# An antibody interface on a bacterial GIY-YIG nuclease family protein

The starting design is an antibody Fv set against helices and a neighboring loop of its target, a bacterial GIY-YIG nuclease family protein. All structures and binding effects here are model predictions, so experiments might show something different.

Target: MNIIFDEHEFSLPTRIAEWEPPKKPGLYVILKADLSSSPIPLKPIYFGQTRNFAERGFLKSHENYKYWVKEAGSEDSIFIAIYIMLGSIEEERKTMEDDLIAKYRPVCN

Starting design: VH: QVKLVESGGGVVQPGRSLRLSCEASGFTVSKSYMHWVRQAPGKGLEWVAVIIGKGGYTYYADSVKGRFTISRDNSKNTVFMQMDSLRAEDTAVYYCHRLERYDKDYADYWGQGTLVTVSS VL: DIQMTQSPSTLSASVGDRVTITCRASQFIYGNLAWYQQKPGKAPKLLIYKIDNLQSGVPSRFSGSGSETHFTLTISSLQPDDVATYYCQESLKGIYTFGQGTKVEIK

Predicted starting complex, target first:
Amino acid sequence: MNIIFDEHEFSLPTRIAEWEPPKKPGLYVILKADLSSSPIPLKPIYFGQTRNFAERGFLKSHENYKYWVKEAGSEDSIFIAIYIMLGSIEEERKTMEDDLIAKYRPVCN
Amino acid sequence: QVKLVESGGGVVQPGRSLRLSCEASGFTVSKSYMHWVRQAPGKGLEWVAVIIGKGGYTYYADSVKGRFTISRDNSKNTVFMQMDSLRAEDTAVYYCHRLERYDKDYADYWGQGTLVTVSS
Amino acid sequence: DIQMTQSPSTLSASVGDRVTITCRASQFIYGNLAWYQQKPGKAPKLLIYKIDNLQSGVPSRFSGSGSETHFTLTISSLQPDDVATYYCQESLKGIYTFGQGTKVEIK
């Protein structure tokens, strides 16, 4: 089941340990379990953007990874969903990222 | 050449209103975090309000909530702050502030400030 | 909500001294900590963002450190141009809270 943020359809949320990054640009959302969330019991804790999800150092080498782990409780409790933006430039991805952060006010941003 | 220019400050009596403007050039206000930050004479910085992104989401400090309204006119690339029911403690220089995050740097821009004096 | 407490309020040091300013947050701020410099009659200027990242054009004698709720700004060798008031700031969830400021003077 894909997850929707601000009328944008993100991918099916996947545990980070099981996630395979595509060689594509776009936005991502980091999520943790939240039983009060519906229809998917996951809550966004961070939004980001990248020119290439498969870029070396993405996720586990991310400057905020330690904060995601702290908020979720463990590395195994972190989920990711992505929104692929083929042909996008950085300013387009930043604009959408900023709107998502402003609307959802994730704790780790 | 990013530039922010505040205007609309002045001397007013308590209970009156003022409207501040922040005219921007060199970037698009509707794609940015646009903040108002104030500084009372001889005092520190106090955040007041923000308007964010295409959605125009707004947030306020508790000290001004219900009295101040941040808004913008995207066709004029201008942010406003309507200040109603002014109090002596609202006396300050009001700065317009833009902060944008990039991979290796932040874009940090402030206006020159506009003075609001609320006194009887 | 979040309180940011700086110390000291005022600091006097000699040119060449190492200067350290501290900032404490009342809760965890997830690395959303910045330092600003303000000279009299001027708008503030960003020095450091995300705890320890030096803004372009800022002299390398400035550095930041810290974790969780305890943060420091260090000037390794104080220069006359560094006479200013310094503010820490959290920006969690897109809103700001500033510390009360630290005025740095030269003896």
């Amino acid at each position: 089941m894909n997850i929707i943020f601000d009328e944008h359809e993100f991918s099916l949320p996947t545990r980070i340990a099981e996630w395979e990054p595509p060689k594509k640009p776009g936005l991502y959302v980091i999520l943790k379990a939240d039983l009060s969330s519906s229809p998917i019991p996951l809550k966004p804790i961070y939004f980001g953007q990248t020119r290439n999800f498969a870029e070396r150092g993405f996720l586990k080498s991310h400057e905020n990874y330690k904060y995601w782990v702290k908020e979720a409780g463990s590395e195994d409790s972190i989920f990711i969903a992505i929104y692929i933006m083929l042909g996008s430039i950085e300013e387009e991805r930043k604009t959408m990222e900023d709107d998502l952060i402003a609307k959802y006010r994730p704790v780790c941003n | 050449q990013v530039k922010l220019v505040e205007s609309g400050g002045g001397v007013v009596q308590p209970g009156r209103s003022l409207r501040l403007s922040c005219e921007a050039s060199g970037f698009t206000v509707s794609k940015s975090y646009m903040h108002w930050v104030r500084q009372a004479p001889g005092k520190g910085l106090e955040w007041v309000a923000v308007i964010i992104g295409k959605g125009g989401y707004t947030y306020y400090a508790d000290s001004v909530k219900g009295r101040f309204t941040i808004s913008r006119d995207n066709s004029k690339n201008t942010v406003f702050m309507q200040m109603d029911s002014l109090r002596a403690e609202d006396t300050a220089v009001y700065y317009c502030h833009r902060l944008e995050r990039y991979d290796k740097d932040y874009a940090d821009y402030w206006g020159q400030g506009t003075l609001v004096t609320v006194s009887s | 909500d979040i309180q940011m407490t700086q110390s000291p309020s005022t600091l006097s040091a000699s040119v060449g001294d190492r200067v350290t300013i501290t900032c404490r947050a009342s809760q965890f701020i997830y690395g959303n900590l910045a330092w600003y410099q303000q000279k009299p009659g001027k708008a503030p200027k960003l020095l450091i963002y995300k705890i320890d990242n030096l803004q372009s054009g800022v002299p390398s004698r400035f550095s930041g450190s810290g974790s969780e709720t305890h943060f420091t700004l260090t000037i390794s060798s104080l220069q006359p141009d560094d006479v200013a008031t310094y503010y820490c700031q959290e920006s969690l969830k897109g809103i700001y809270t500033f510390g009360q400021g630290t005025k740095v003077e030269i003896k």

Numbering is sequential along each chain. Binder residues are labeled heavy or light, and all others belong to the target.

The heavy chain follows the helix carrying K94, D98, D99, A102 and K103. The light chain covers Y67, K70 and E71, plus V107 and C108 in the loop. Both chains reach R105.

## The heavy chain along the helix

Round 1 pairs heavy G53D with light G31D, replacing glycines that graze D99 and Y67, respectively. Per the model, the pair probably impairs recognition of the target severely. No reliable pose emerges, though an aspartate beside D99 could be repelled.

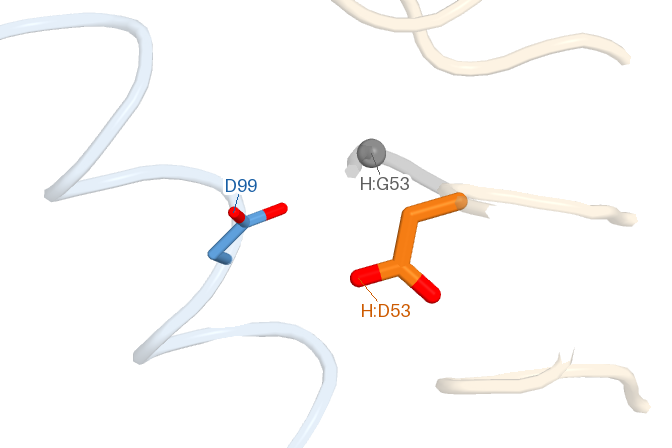
Heavy G53D near D99, overlaid on the earlier pose, with the old side chain gray, the new one orange and target residues blue. Dashes in these pictures mark polar contacts in a single prediction; the text follows the consensus of the predictions, so the two can differ.

Round 2 tries heavy E100W, replacing a glutamate that forms a salt bridge with K94 but sits near the like-charged D98. The result is likely a poorer binder than the starting design. Its placement is uncertain; the lost bridge or added bulk may outweigh any relief from repulsion.

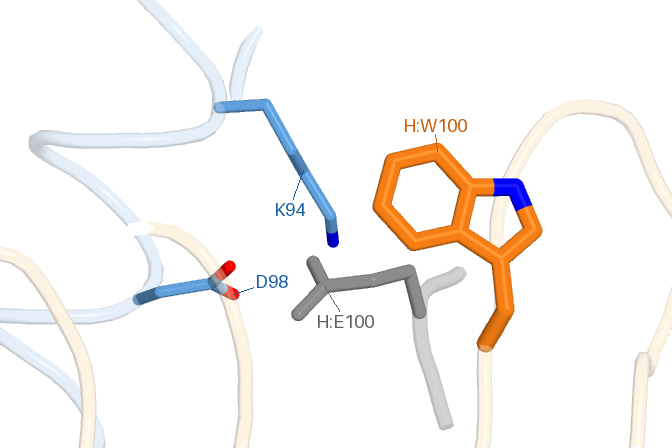
Heavy E100W beside K94 and D98.

Round 3 combines heavy Y59D and heavy R101G. The tyrosine hydrogen-bonds to the A102 backbone and rests against R105, while the arginine's backbone bonds to K94. What the pair produces is weaker predicted binding, with no dependable pose to show why.

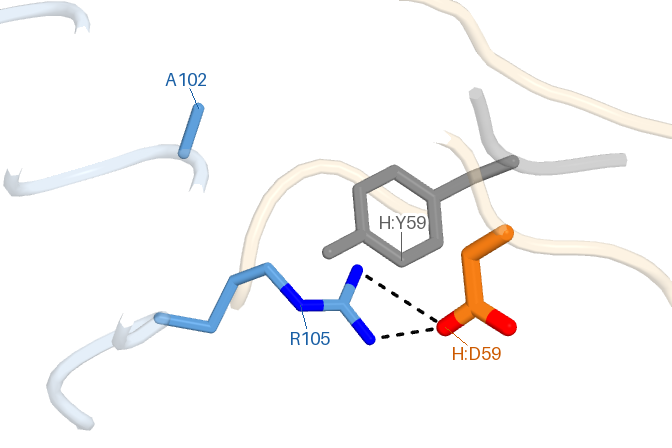
Heavy Y59D beside A102 and R105.

Round 4 makes heavy G55K, at a glycine just brushing D99. In the modeling, this appears to boost binding, and it becomes the best design so far. The lysine forms a salt bridge with D6, lies against D99 and bonds to it through its own backbone. Heavy K31 also gains a bridge to E91. Positive charge plausibly suits this acidic patch.

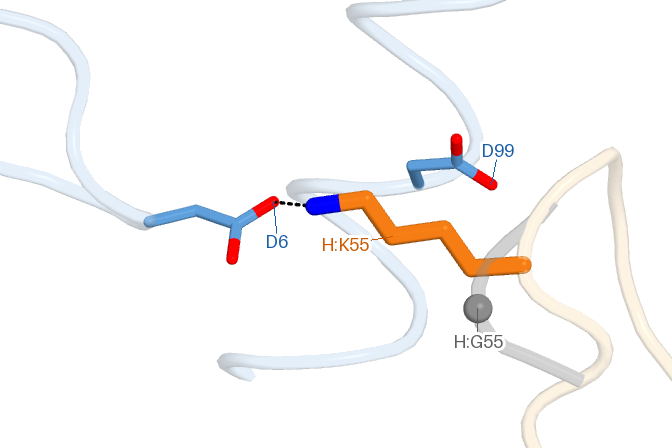
Heavy G55K beside D6 and D99.

## Around A102 and R105

Round 5 introduces heavy Y59E and light K93E. Both original residues lean on R105; the tyrosine also bonds to the A102 backbone, and the lysine's backbone to R105. The predicted outcome is a large loss of binding. No trustworthy pose results, but extra negative charge may suit this largely acidic site poorly.

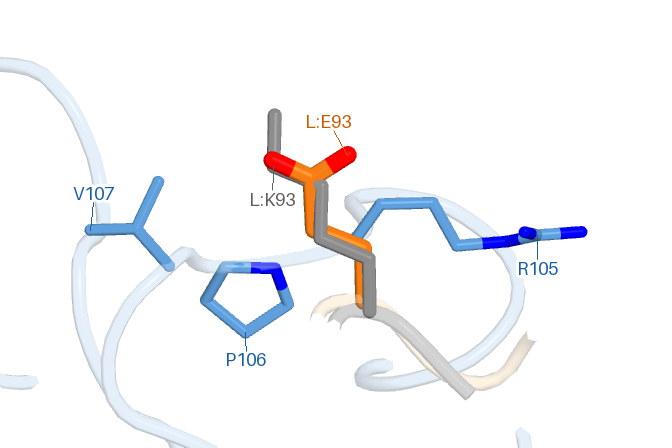
Light K93E beside R105, P106 and V107.

Round 6 tests heavy I52A and heavy Y102R. The isoleucine sits against A102, and the tyrosine now only skims K94. The pair is predicted to be strongly favorable for binding, and both mutations carry forward. The alanine hardly reaches A102 and the arginine has no stable partner, so direct contacts explain little. Heavy E100 no longer sits close to D98, which may ease repulsion.

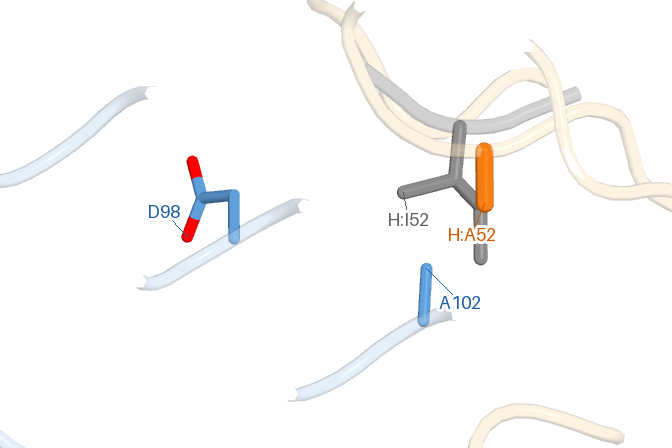
Heavy I52A beside D98 and A102.

Round 7 couples heavy Y59D with light L92N, replacing the tyrosine on A102 and R105 and a leucine against V107. According to the model, recognition probably suffers badly. The aspartate forms a salt bridge with R105 and the asparagine bonds to the V107 backbone, but these polar links may not repay the lost packing.

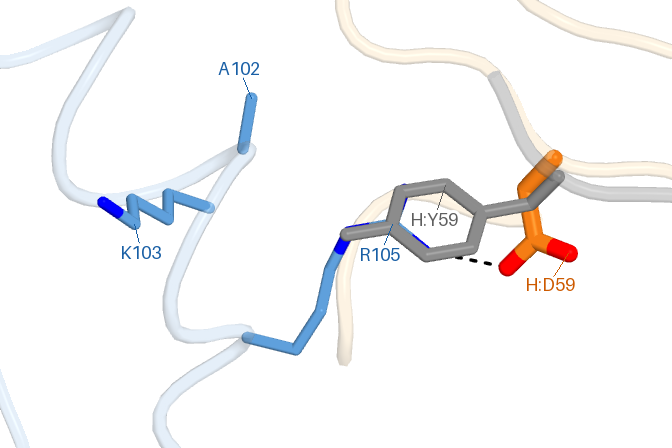
Heavy Y59D beside A102, K103 and R105.

Round 8 brings light G94M and light Y96L, at positions with no lasting target contact. This is likely a better binder than the best design so far, and it takes over. The methionine settles against A102 and R105, while the leucine has no steady partner. Elsewhere, heavy Y33 hydrogen-bonds to D98, and heavy R102 bridges to E97 and D98. The methionine may fill unused space, though neither mutation is tested alone.

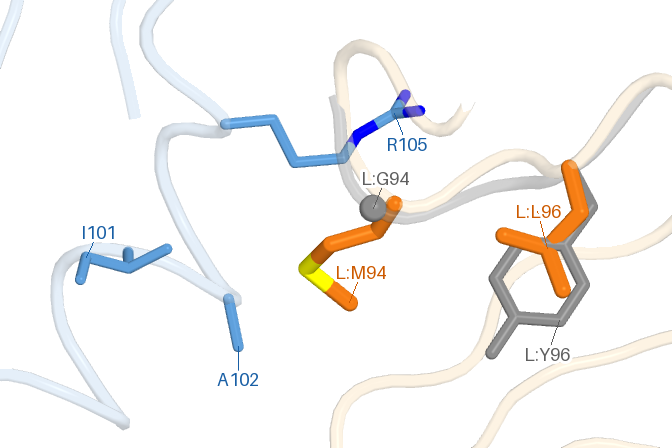
Light G94M and light Y96L with I101, A102 and R105.

Round 9 tries heavy G53A and heavy Y59R. The glycine grazes D99 and A102; the tyrosine, still against R105, now bonds to the backbones of A102 and K103. These mutations produce much weaker computed binding and no convincing pose. Crowding at the glycine site or repulsion from R105 could contribute.

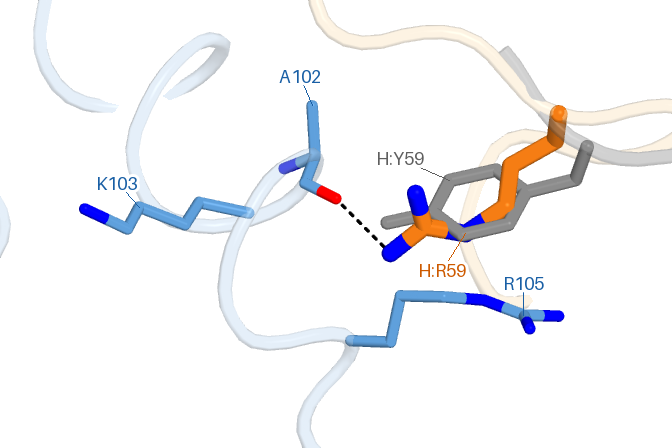
Heavy Y59R beside A102, K103 and R105.

Round 10 combines heavy K55G and heavy Y59F, removing the lysine that reaches D6 and the hydroxyl of the tyrosine at A102 and K103. The calculations suggest that this compromises binding. Phenylalanine still rests on R105, but the tyrosine's hydrogen bonds, the D6 bridge and the heavy R102 bridges disappear. Any of these losses could matter.

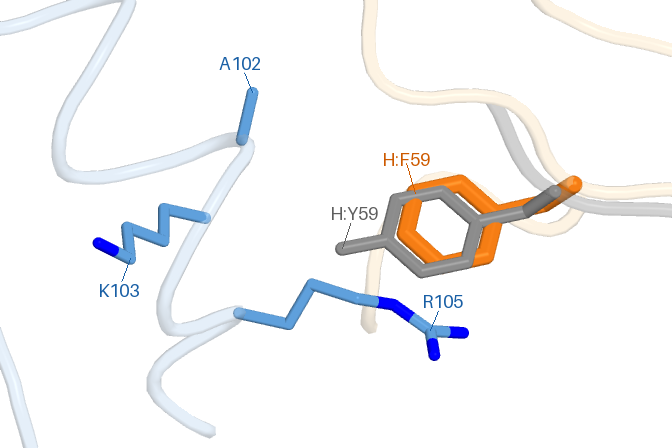
Heavy Y59F beside A102, K103 and R105.

Round 11 makes light K93G alone, where the lysine lies along R105 and bonds to it through its own backbone. The expected outcome is a loss of binding. Glycine scarcely contacts R105, suggesting that a side chain here supplies packing and steadies the backbone.

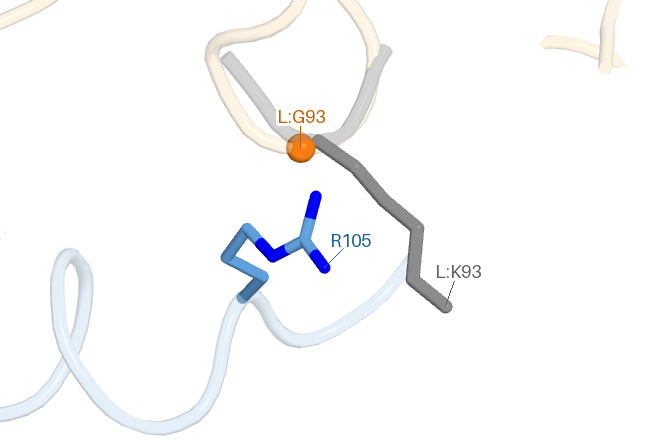
Light K93G beside R105.

## The helix from E91 to D99

Round 12 pairs heavy K31T with heavy Y106I. The lysine bridges to E91, and the tyrosine has no consistent target contact. The pair is modeled as neutral for binding and is not kept. Threonine brushes T95 and D98, while isoleucine finds no stable partner. The E91 bridge seems dispensable, as do those lost from heavy R102 to E97 and light K50 to E63.

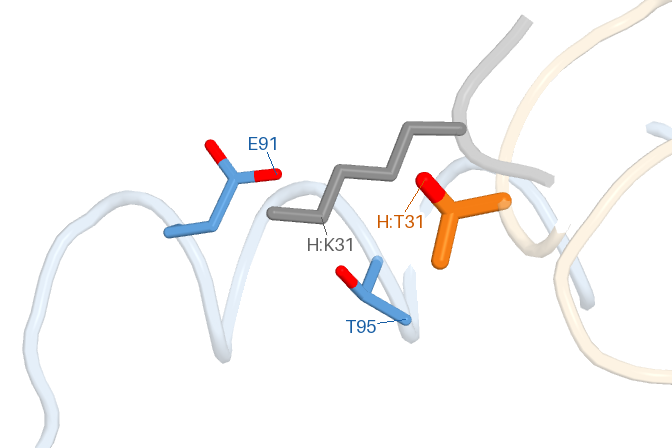
Heavy K31T beside E91 and T95.

Round 13 tests heavy G53R and light L92F, at the glycine skimming D99 and A102 and the leucine on V107. Per the model, they probably impair recognition greatly. The arginine bridges to D98, and the phenylalanine keeps contact with V107. However, hydrogen bonds from heavy Y33 to D98 and heavy K54 to D99 vanish, so added bulk may disturb its neighbors.

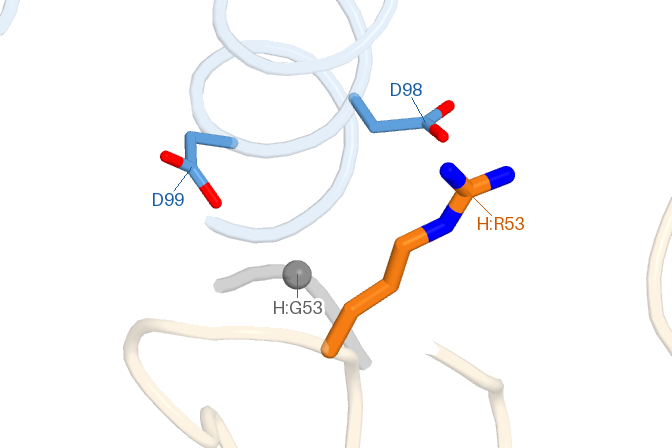
Heavy G53R beside D98 and D99.

## The R105 loop and the Y67 patch

Round 14 introduces heavy Y59H and light L92H, replacing the tyrosine on A102, K103 and R105 and the leucine on V107. The variant is likely a poorer binder than the best design so far. The histidines hydrogen-bond to R105 and the V107 backbone, respectively, perhaps a poor trade for the tyrosine's bonds and the leucine's nonpolar contact.

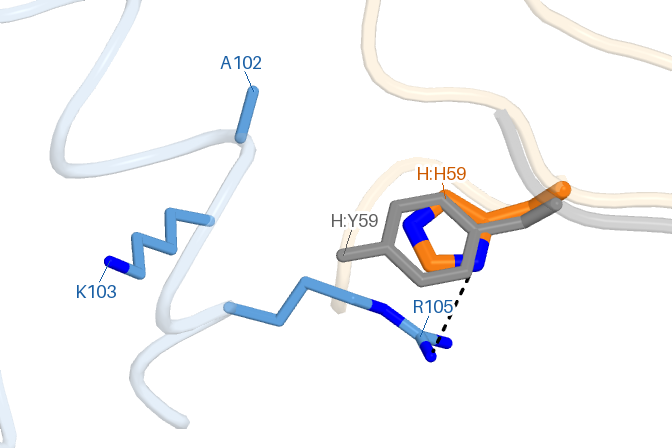
Heavy Y59H beside A102, K103 and R105.

Round 15 joins heavy Y59E, at that same tyrosine, with light F28L, at a ring lying on Y67 and K70. What they produce is far weaker predicted binding. The glutamate bridges to R105 but lacks the bonds to A102 and K103, and the leucine holds only K70. Losing aromatic contacts, along with the heavy R102 bridges, may explain the drop.

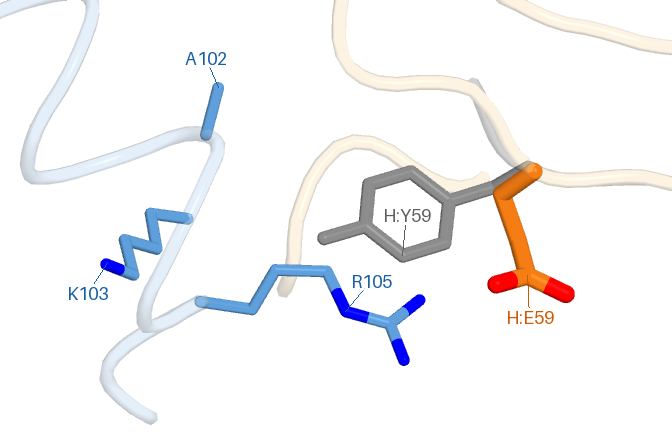
Heavy Y59E beside A102, K103 and R105.

Round 16 makes light K93E and light M94F. Both old residues touch R105, and the methionine also meets A102. In the modeling, the pair appears to compromise binding. Glutamate preserves the backbone bond to R105, and phenylalanine contacts I101 and R105. Heavy Y33 loses its hold on D98, so the cost may be partly indirect.

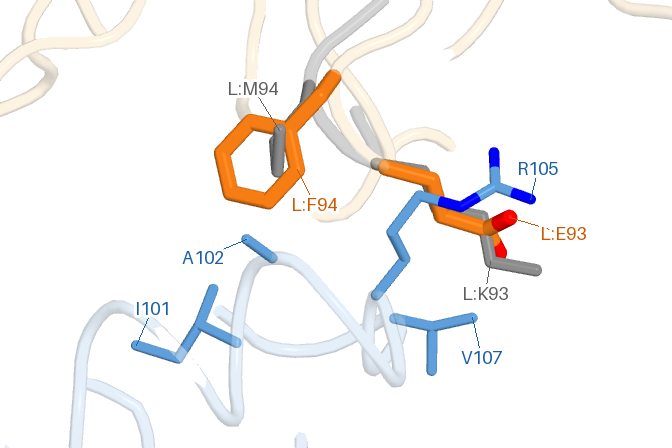
Light M94F and light K93E with I101, A102, R105 and V107.

Round 17 combines heavy Y59M and light G31Y, changing the tyrosine bonded to A102 and K103 and a glycine grazing Y67. The computed outcome is a large loss of binding. The new tyrosine lies against N64 and Y67 and bonds to the C108 backbone. The new methionine retains only the R105 contact, and its missing hydrogen bonds may outweigh those gains.

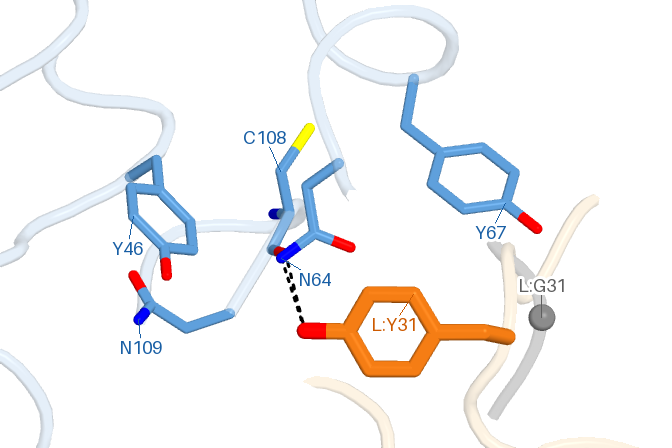
Light G31Y beside N64, Y67 and C108.

## The whole interface

The best design overall comes from round 8 and is predicted to bind far better than the start. It carries heavy I52A, heavy G55K, heavy Y102R, light G94M and light Y96L.

Final design: VH: QVKLVESGGGVVQPGRSLRLSCEASGFTVSKSYMHWVRQAPGKGLEWVAVIAGKKGYTYYADSVKGRFTISRDNSKNTVFMQMDSLRAEDTAVYYCHRLERRDKDYADYWGQGTLVTVSS VL: DIQMTQSPSTLSASVGDRVTITCRASQFIYGNLAWYQQKPGKAPKLLIYKIDNLQSGVPSRFSGSGSETHFTLTISSLQPDDVATYYCQESLKMILTFGQGTKVEIK

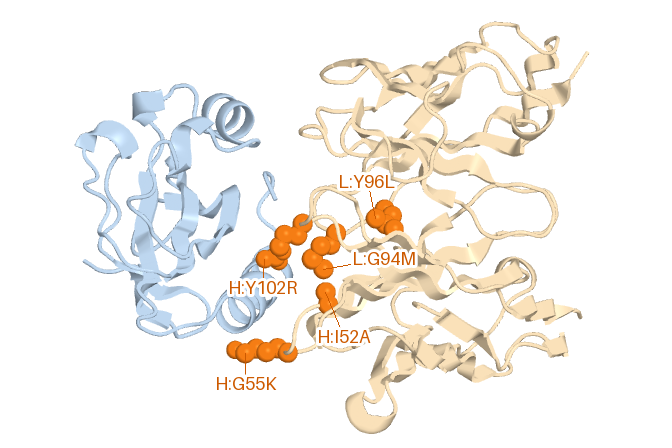
The final complex, with the target pale blue, the binder pale orange and side chains that differ from the start as orange spheres.

The predictions favor positive side chains facing the acidic surface: heavy K55 at D6 and D99, and heavy R102 at E97 and D98, introduced together with the small heavy A52. Only heavy K55 shows its benefit in isolation.

Around A102, R105 and V107, they favor packing combined with backbone hydrogen bonds. That means tyrosine at heavy 59, a long side chain such as lysine at light 93, and nonpolar light L92 and light M94. Aromatic rings cover much of the rest, with heavy Y33 and heavy Y57 along the D98 helix and light F28 and light Y30 on Y67.

They disfavor tryptophan at heavy 100 and glycine at light 93. Every variant replacing heavy G53, heavy Y59 or light L92 also fares worse, although each carries a second mutation. Above all, the predictions argue against giving up existing packing and hydrogen bonds for a new salt bridge.